# Engineering a nanobody against an Actinoallomurus SH3 domain-containing protein

The target, an SH3 domain-containing protein from Actinoallomurus or one domain of it: MAGSLLTAAPGHASVKPLTVGECNSCSCSHQNLDGRTGYLTATAVVRGGPEGACSYVSNEQNHPYMVYYCYVVNKYGNTWTYGRVSSGGGYIYGWVWDGHLSGDGSNKPCNE

The starting binder, a 122-residue nanobody: QVQLQESGGGLVQAGGSLRLSCAASGTLSNVRSMGWYRQAPGKERELVAGIFKRDYLVYADSVKGRFTISRDNAKNTVYLQMNSLKPEDTAVYYCAVKILLDEEYGIHKYYWGQGTQVTVSS

Structure prediction before any mutation:
């Protein structure tokens, strides 16, 4: 006895864009989803969350390299990238506003 | 230069629907985002809904399940379908487009429409 299943119906003409969430707090999920290396294009503050009011981590004046992990959109519509910044002979981790990042930051949204 | 023309605003009773349209013209290469923002008197402008990098959609928590953003690339037009409207949705709604001017250095510019008033009466 063999079951025969129907082929997929025609009419699946469009693919909807993926939906990601807004992050409007200083405690946002992040994951290493991108992995591209870029650099800071201006003096920029690395922060503990994706807006200027979030905690200070460091002030990066030497345009260091950064591995981009993922980005979020805050309530103002600004995109911020989380990643690993090469600083002081080691690494620091945090959020940077995409306007200070080469390539306009990460192209991978952070998951939940 | 990019020019944006909003339409579709107006007065509507609570529970009603409106559809906003934003037609974009000019140089539209390297579009990084397209979206709708709103500003009520005495409040900061906030994102309502947007289409971000690689066609990812973002909605403000206050509008999820009620508003739907979409676009027609052939017409360079973005739409906001607003259902189940509440008095709290009363604001000027702005269309905005972010253009990446220099990919290596991350230089970008936002272009804004003139705004369209949405008023939701109780």
């Amino acid at each position: 006895m063999a079951g025969s299943l129907l082929t997929a119906a025609p009419g699946h003409a469009s693919v909807k864009p993926l939906t990601v969430g807004e992050c409007n707090s200083c405690s946002c999920s992040h994951q290493n989803l991108d992995g591209r290396t870029g650099y800071l294009t201006a003096t920029a503050v690395v922060r503990g969350g994706p807006e200027g009011a979030c905690s200070y981590v460091s002030n990066e004046q030497n345009h260091p390299y950064m591995v981009y992990y993922c980005y979020v959109v805050n309530k103002y519509g600004n995109t911020w990238t989380y990643g690993r910044v090469s600083s002081g002979g080691g690494y620091i981790y945090g959020w940077v506003w995409d306007g200070h990042l080469s390539g306009d930051g990460s192209n991978k949204p952070c998951n939940e | 230069q990019v020019q944006l023309q909003e339409s579709g605003g107006g007065l509507v009773q609570a529970g009603g629907s409106l559809r906003l349209s934003c037609a974009a013209s000019g140089t539209l290469s390297n579009v990084r985002s397209m979206g709708w923002y709103r500003q009520a008197p005495g409040k900061e402008r906030e994102l309502v809904a947007g289409i971000f990098k690689r066609d990812y959609l973002v909605y403000a928590d206050s509008v999820k399940g009620r508003f739907t953003i979409s676009r027609d690339n052939a017409k360079n037009t973005v739409y906001l379908q607003m259902n189940s409207l509440k008095p709290e949705d009363t604001a000027v709604y702005y269309c905005a487009v972010k253009i990446l001017l220099d990919e290596e250095y991350g230089i970008h510019k936002y272009y804004w429409g003139q705004g369209t008033q949405v008023t939701v009466s109780s």

Numbering is sequential along each chain and follows no antibody scheme. The target site combines strand residues, including Y39, Y71, V73, T79 and W97, with loops that carry V20 and the acidic D98 and D104. The nanobody meets it with all three binding loops, CDR1 to CDR3, and part of its framework.

All structures and outcomes here are computed, not measured by experiment. Each mutant carries several replacements in the binder and is compared with the incumbent, the best design so far.

## 1. K53R and Y105H

K53 in CDR2 rests against target Y71 and T79, forms a salt bridge with target D98, and hydrogen-bonds to the target backbone at D104 and S106. Y105 in CDR3 only grazes the target.

Grafting these replacements onto the incumbent greatly loosens its predicted grip. No reliable pose emerges. Arginine's broad guanidinium group may not fit where lysine's compact amine serves several partners, although Y105H could also contribute.

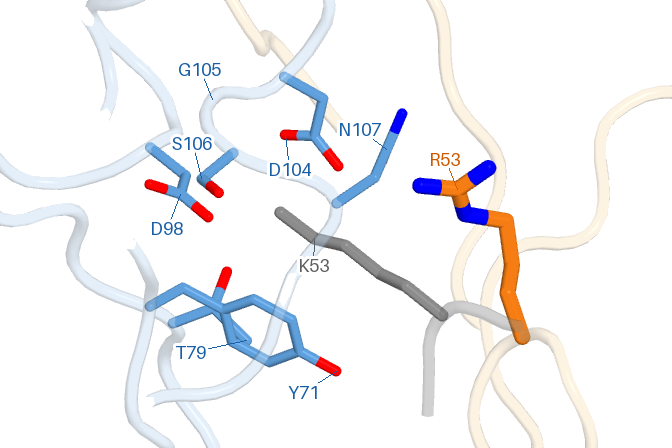
K53R overlaid on the incumbent's pose, with the old side chain gray, the new one orange, and target residues including Y71, D98 and D104 blue. In every panel, a dashed line is a polar contact in that particular model; only those that persist from model to model count as bonds in the text.

## 2. L57V, L100A and Y105S

L57 in CDR2 has no steady contact. In CDR3, L100 lies against target D104, and Y105 brushes target Y39 and T41.

The predicted call is far worse, and the binder cannot be placed with confidence. All three side chains shrink, which may remove packing that supports the loops.

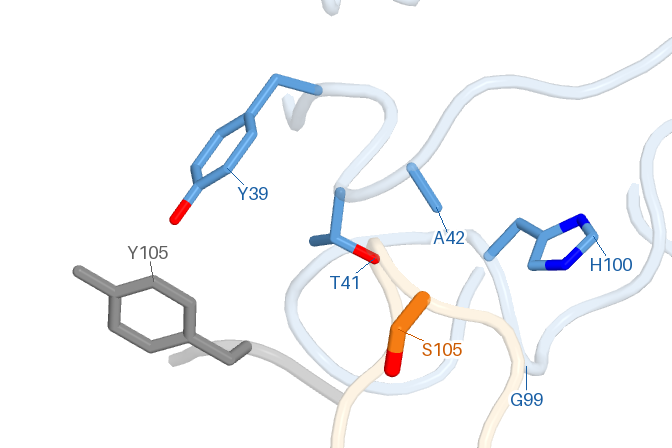
Y105S overlaid on the incumbent's pose, near target Y39, T41 and A42.

## 3. R54E and E103Y

R54 in CDR2 sits near another positive residue, target K108. E103 in CDR3 shares a backbone hydrogen bond with target G103.

Carrying both replacements, the modelled complex appears more stable, and this mutant becomes the incumbent. E54 meets target N107, while Y103 keeps the backbone bond and adds packing against target G103. The pose shifts, bringing framework E44 against target Y76 and taking binder H108 off target W97. Relief of charge repulsion and the added packing are both plausible causes.

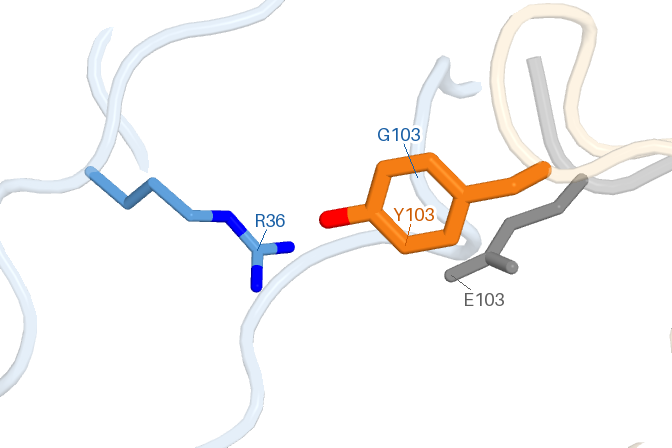
E103Y beside target R36 and G103.

## 4. F52P and K98R

F52 in CDR2 covers target V73 and T79, and K98 in CDR3 forms a salt bridge with target D104.

With this pair on the binder, predicted affinity falls sharply. R98 preserves the salt bridge, but P52 reaches only target V73. As the pose shifts, binder K53 loses a backbone hydrogen bond with target Y71, and binder E54 leaves target N107. Proline may distort CDR2 and displace these neighbours.

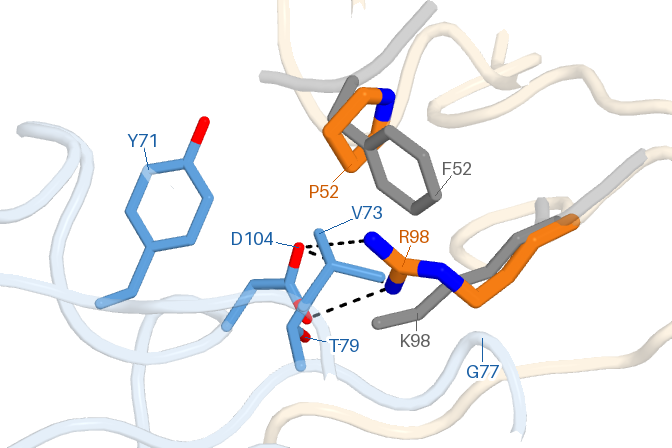
F52P and K98R with target V73, T79 and D104.

## 5. R32N and F52M

R32 in CDR1 pairs with target D104 and hydrogen-bonds to target N107. F52 still lies over target V73 and T79.

Grafting in these replacements improves the predicted grip, and both are carried forward. N32 hydrogen-bonds to target D104, and M52 spans target V20 and V73. In the shifted pose, binder Y56 and L57 engage the target loop at P17 and L18, adding a backbone hydrogen bond. Flexible methionine, shorter asparagine or both may let CDR2 settle against that loop.

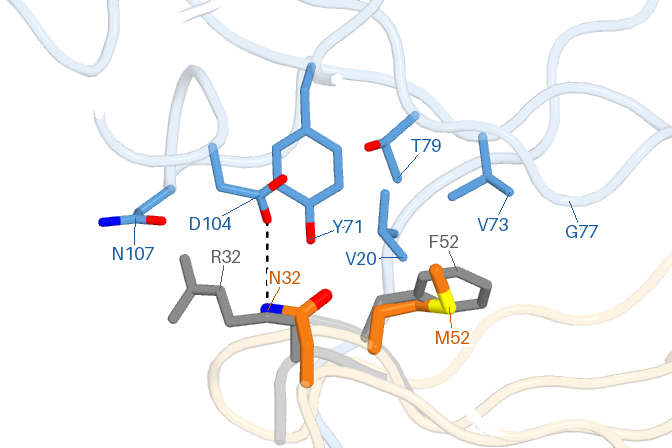
F52M and R32N with target V20, V73, D104 and N107.

## 6. M52S, Y56F and Y110S

M52 contacts target V20 and V73, and Y56 nestles among target L18, T19, V20 and P109. Y110 in CDR3 skims target G77 and N78.

The computed verdict is far worse. The binder adopts a different pose, with S52 and F56 at target H63 and S110 hydrogen-bonded to target G103 and D104. Losing methionine's nonpolar surface, perhaps along with the Y56 hydroxyl, may release CDR2 from its patch.

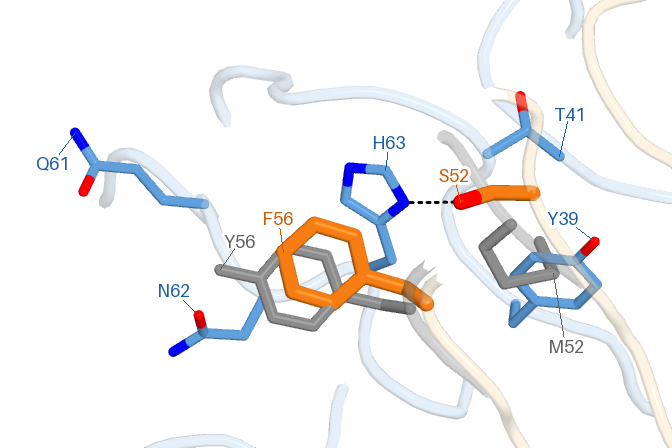
Y56F and M52S near target Q61, N62 and H63, with the incumbent overlaid on the mutant's pose.

## 7. L100Q and E104R

L100 leans on target D104, while binder E104 lies against target Y39 and hydrogen-bonds to it.

With these CDR3 replacements, the modelled complex appears much less stable and has no dependable geometry. Glutamine may disturb packing that leucine supplies, or the charge reversal may unsettle the loop.

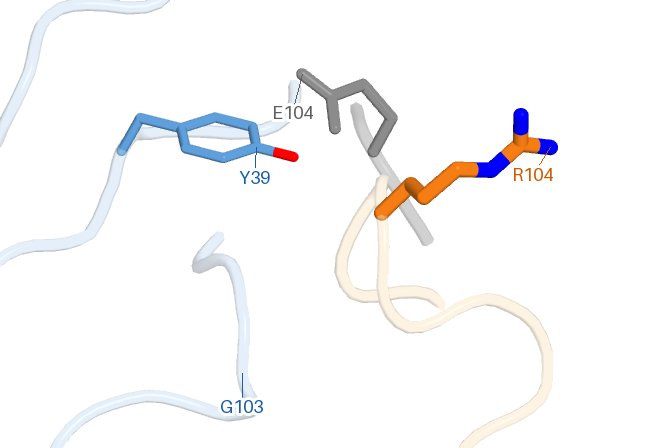
E104R beside target Y39 and G103.

## 8. D55S, G106E and Y110T

All three original residues make only glancing contact: D55 with target L18, G106 with target G99 and L101, and Y110 with target G77 and N78.

Predicted affinity drops far below the incumbent's, with no convincing pose. Such light contacts do not explain the loss, though glutamate might crowd the nearby acidic target loop and be repelled by it.

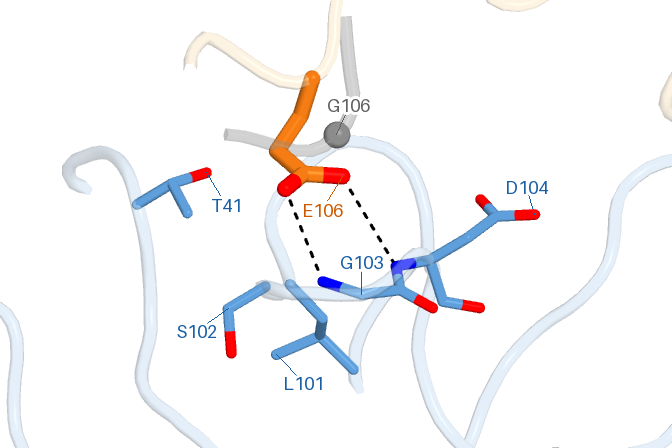
G106E near target L101, S102, G103 and D104.

## 9. Y56P and Y110W

Y56 bridges target residues 18 to 20 and target P109, whereas Y110 lies at the fringe of the interface.

Adding this pair to the incumbent greatly weakens its predicted hold, leaving the pose unresolved. Proline removes a well-packed ring and constrains the backbone, a likely cost, but tryptophan's bulk may matter too.

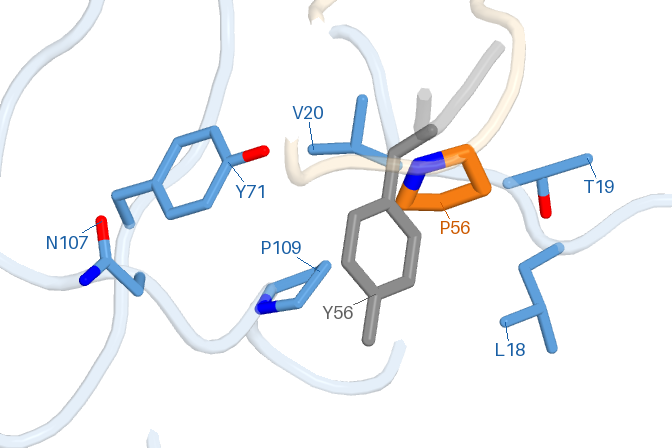
Y56P overlaid on the incumbent's pose, near target L18, V20 and P109.

## 10. E104D, G106S and H108Y

In CDR3, E104 hydrogen-bonds to target Y39, G106 grazes target G99 and L101, and H108 is back against target W97.

The predicted call is better, and this mutant becomes the incumbent. Binder D104 retains only faint contact, but binder S106 touches target G99 and hydrogen-bonds to the target backbone at L101 and D104. Y108 spreads over target W97, D98 and G99 and hydrogen-bonds to target D104. The two new hydroxyl-bearing side chains probably secure this loop well enough to offset the lost bond.

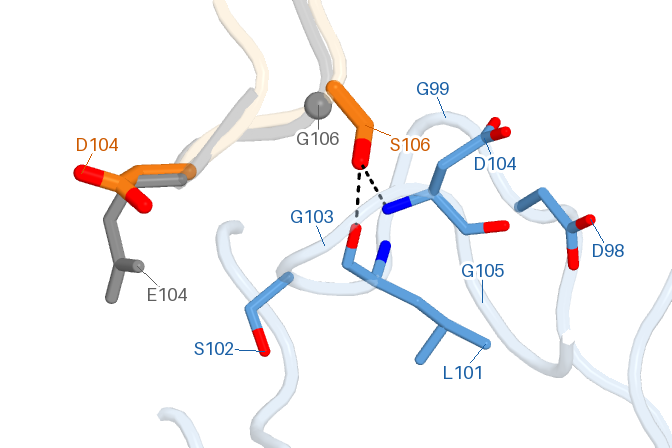
G106S and E104D beside target G99, L101 and D104.

## 11. L57R, D104S and Y108G

L57 touches target P17 and pairs its backbone with target L18 and V20. Binder D104 is peripheral, while Y108 covers target W97 to G99.

Carrying these replacements, the complex is predicted to be far less stable, and no trustworthy pose results. Glycine removes the whole tyrosine side chain, and arginine may suit target P17 poorly. Either could explain the loss.

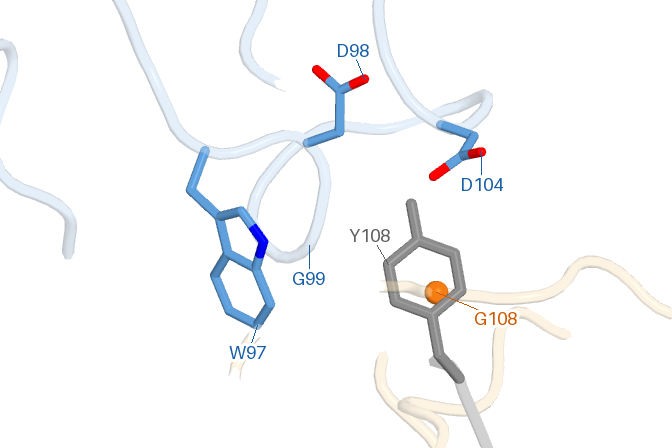
Y108G beside target W97, D98, G99 and D104.

## 12. Y59T, K98P and Y105V

Y59 in CDR2 brushes target E22, K98 now only skims target T79, and Y105 rests on target T41.

Computed affinity decreases steeply, and the binder's placement is uncertain. Little direct contact is at stake, so the cause may be structural, such as proline bending the base of CDR3.

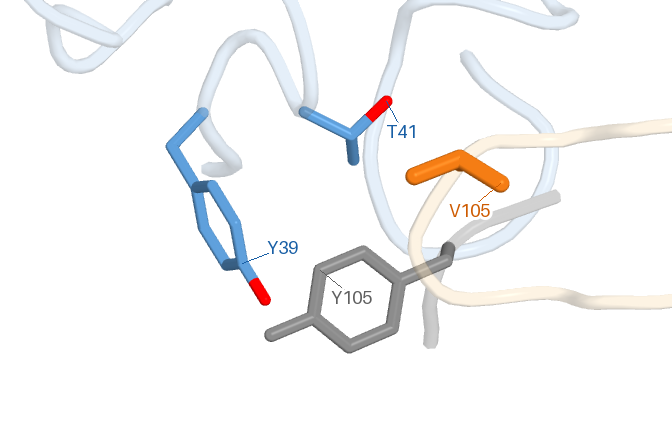
Y105V overlaid on the incumbent's pose, near target Y39 and T41.

## 13. N32D, E54P and S106R

N32 hydrogen-bonds to target D104, E54 lightly touches target N107, and binder S106 bonds to the target backbone at L101 and D104.

Grafting on all three greatly loosens the predicted grip, with no clear pose. Each is suspect: aspartate faces a like charge, proline restricts CDR2, and arginine is probably too large for serine's niche.

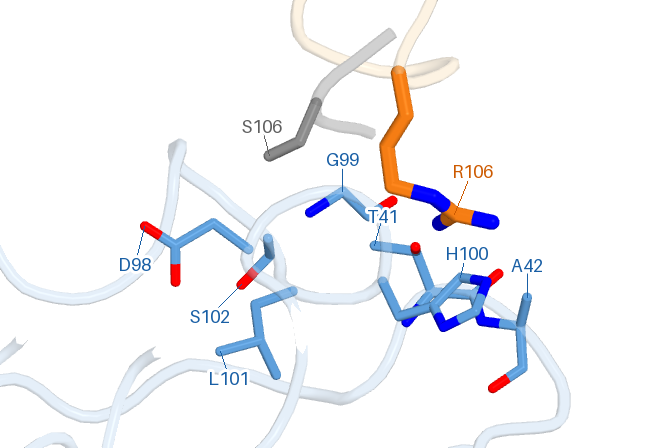
S106R overlaid on the incumbent's pose, near target T41, G99 and L101.

## 14. Y56E and S106T

Y56 fills the largely nonpolar patch around target V20 and P109. Binder S106 fits against target G99 and the nearby backbone.

The prediction is far worse, without a settled pose. A carboxylate is likely a poor substitute for the ring on that patch. Threonine keeps a hydroxyl, but its extra methyl may crowd the target loop.

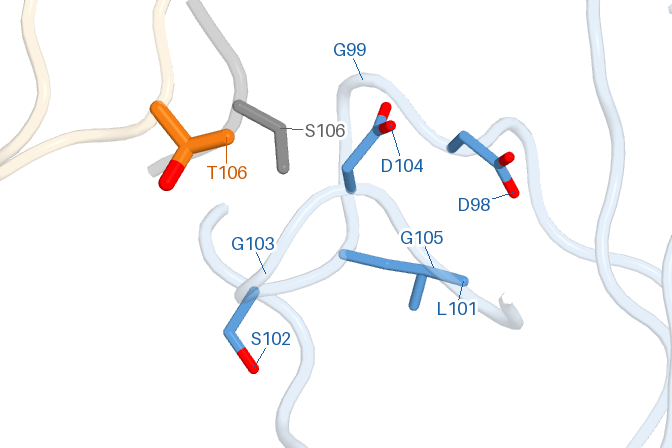
S106T overlaid on the incumbent's pose, near target G99, L101 and D104.

## 15. V58E and Y108V

V58 in CDR2 sits among target V20, E22 and V73. Y108 lies across target W97 to G99 and bonds to target D104.

With this pair, the modelled complex appears much less stable, and its arrangement is unclear. Glutamate would put a negative charge between two valines and beside target E22, while valine probably cannot match tyrosine's reach.

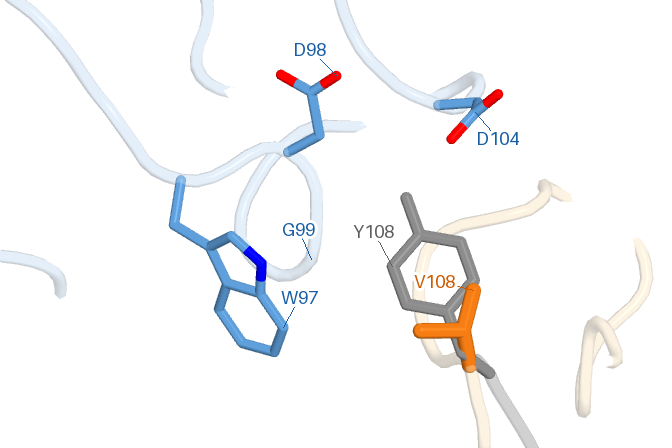
Y108V overlaid on the incumbent's pose, near target W97, D98, G99 and D104.

## 16. N32D and L57V

N32 donates a hydrogen bond to target D104. L57 meets target P17, and its backbone pairs with target L18 and V20.

Despite the modest changes in shape, predicted affinity falls sharply, and no reliable pose remains. Aspartate likely turns a hydrogen bond into repulsion. Valine could keep the backbone pairing but may fall short of target P17.

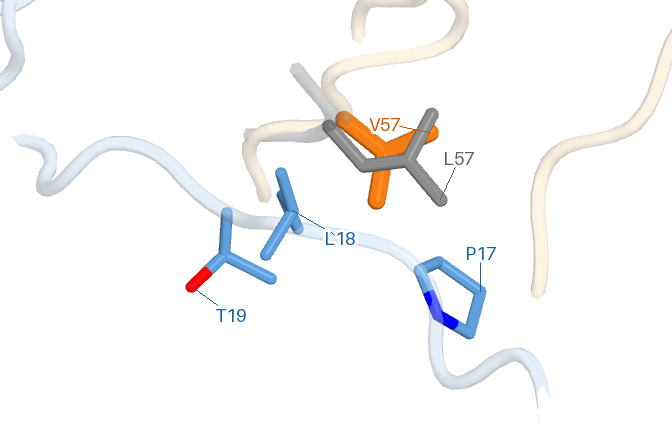
L57V overlaid on the incumbent's pose, near target P17, L18 and T19.

## 17. Y56K and Y108F

Y56 contacts target L18, T19, V20 and P109. Y108 combines ring packing with a hydrogen bond to target D104.

Introducing both replacements greatly weakens the predicted hold, and the binder finds no definite position. Lysine gives up aromatic packing and phenylalanine lacks the hydroxyl. Both losses may matter, but this mutant cannot separate them.

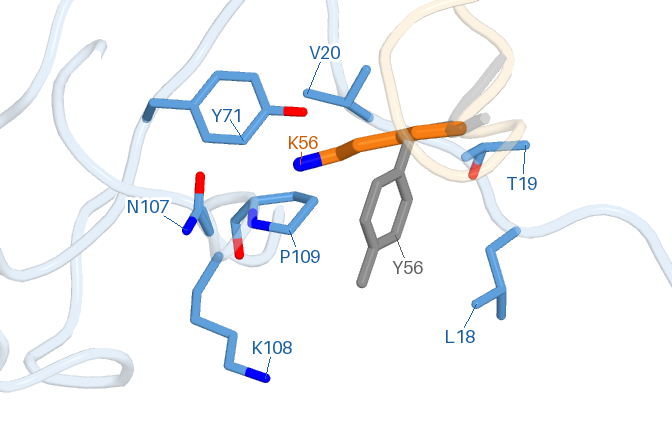
Y56K overlaid on the incumbent's pose, near target L18, V20, K108 and P109.

## 18. M52F, Y103E and D104G

M52 touches target V20 and V73, Y103 lies against target G103, and binder D104 makes little contact. The first two replacements restore starting residues.

The computed call is worse. F52 contacts target V73, G77 and T79 but misses V20. E103 keeps the backbone bond to target G103 without the packing, and G104 stays peripheral. The lost packing may explain the decline, as may the flexibility that glycine adds.

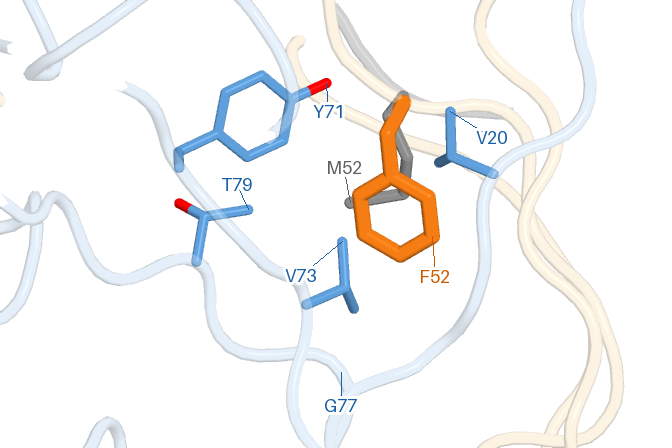
M52F among target V20, V73, G77 and T79.

## 19. S106G and Y108R

Binder S106 hydrogen-bonds to the target backbone at L101 and D104, while Y108 covers target W97 to G99 and bonds to target D104.

Carrying these replacements, the modelled complex appears far less stable. G106 merely grazes target L101, and R108 forms a salt bridge with target D104. Further salt bridges join binder K98 to target D104 and binder E54 to target K108. These charge pairs apparently cannot repay the lost ring packing and hydrogen bonds.

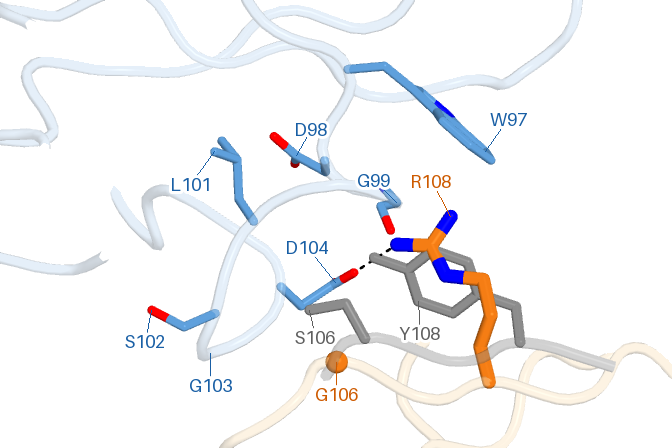
Y108R and S106G with target W97, G99, L101 and D104.

## What the target wants from a binder

The best design is mutant 10, which carries R32N, F52M, R54E, E103Y, E104D, G106S and H108Y. It is predicted to bind far better than the start, with a confidently modelled interface.

Its sequence: QVQLQESGGGLVQAGGSLRLSCAASGTLSNVNSMGWYRQAPGKERELVAGIMKEDYLVYADSVKGRFTISRDNAKNTVYLQMNSLKPEDTAVYYCAVKILLDYDYSIYKYYWGQGTQVTVSS

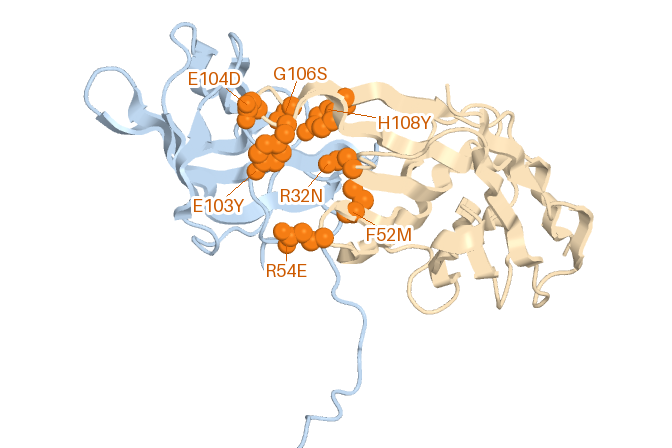
The whole final complex, with the target pale blue, the binder pale orange, and side chains that differ from the start as orange spheres.

Because no replacement is tested alone, preferences at single positions are inferences. In CDR2, the predictions favor nonpolar and aromatic surface against target P17 to V20, V73 and P109: methionine at 52, tyrosine at 56, leucine at 57 with its backbone paired to the target, and valine at 58. Beside them, lysine at 53 meets the acidic target D98 and D104. Framework Y37 and L47 add packing against target G77.

Along target W97 to D104, the predictions favor neutral side chains that fit closely or donate hydrogen bonds: asparagine at binder position 32, a small serine at 106, and tyrosines at 103 and 108.

They disfavor acidic residues at binder positions 32 and 58, which face target carboxylates, and perhaps a positive charge at 54. They also argue against prolines at the loop positions tried, anything larger than serine at 106, and giving up the tyrosine at 56 or 108, even where a salt bridge takes its place.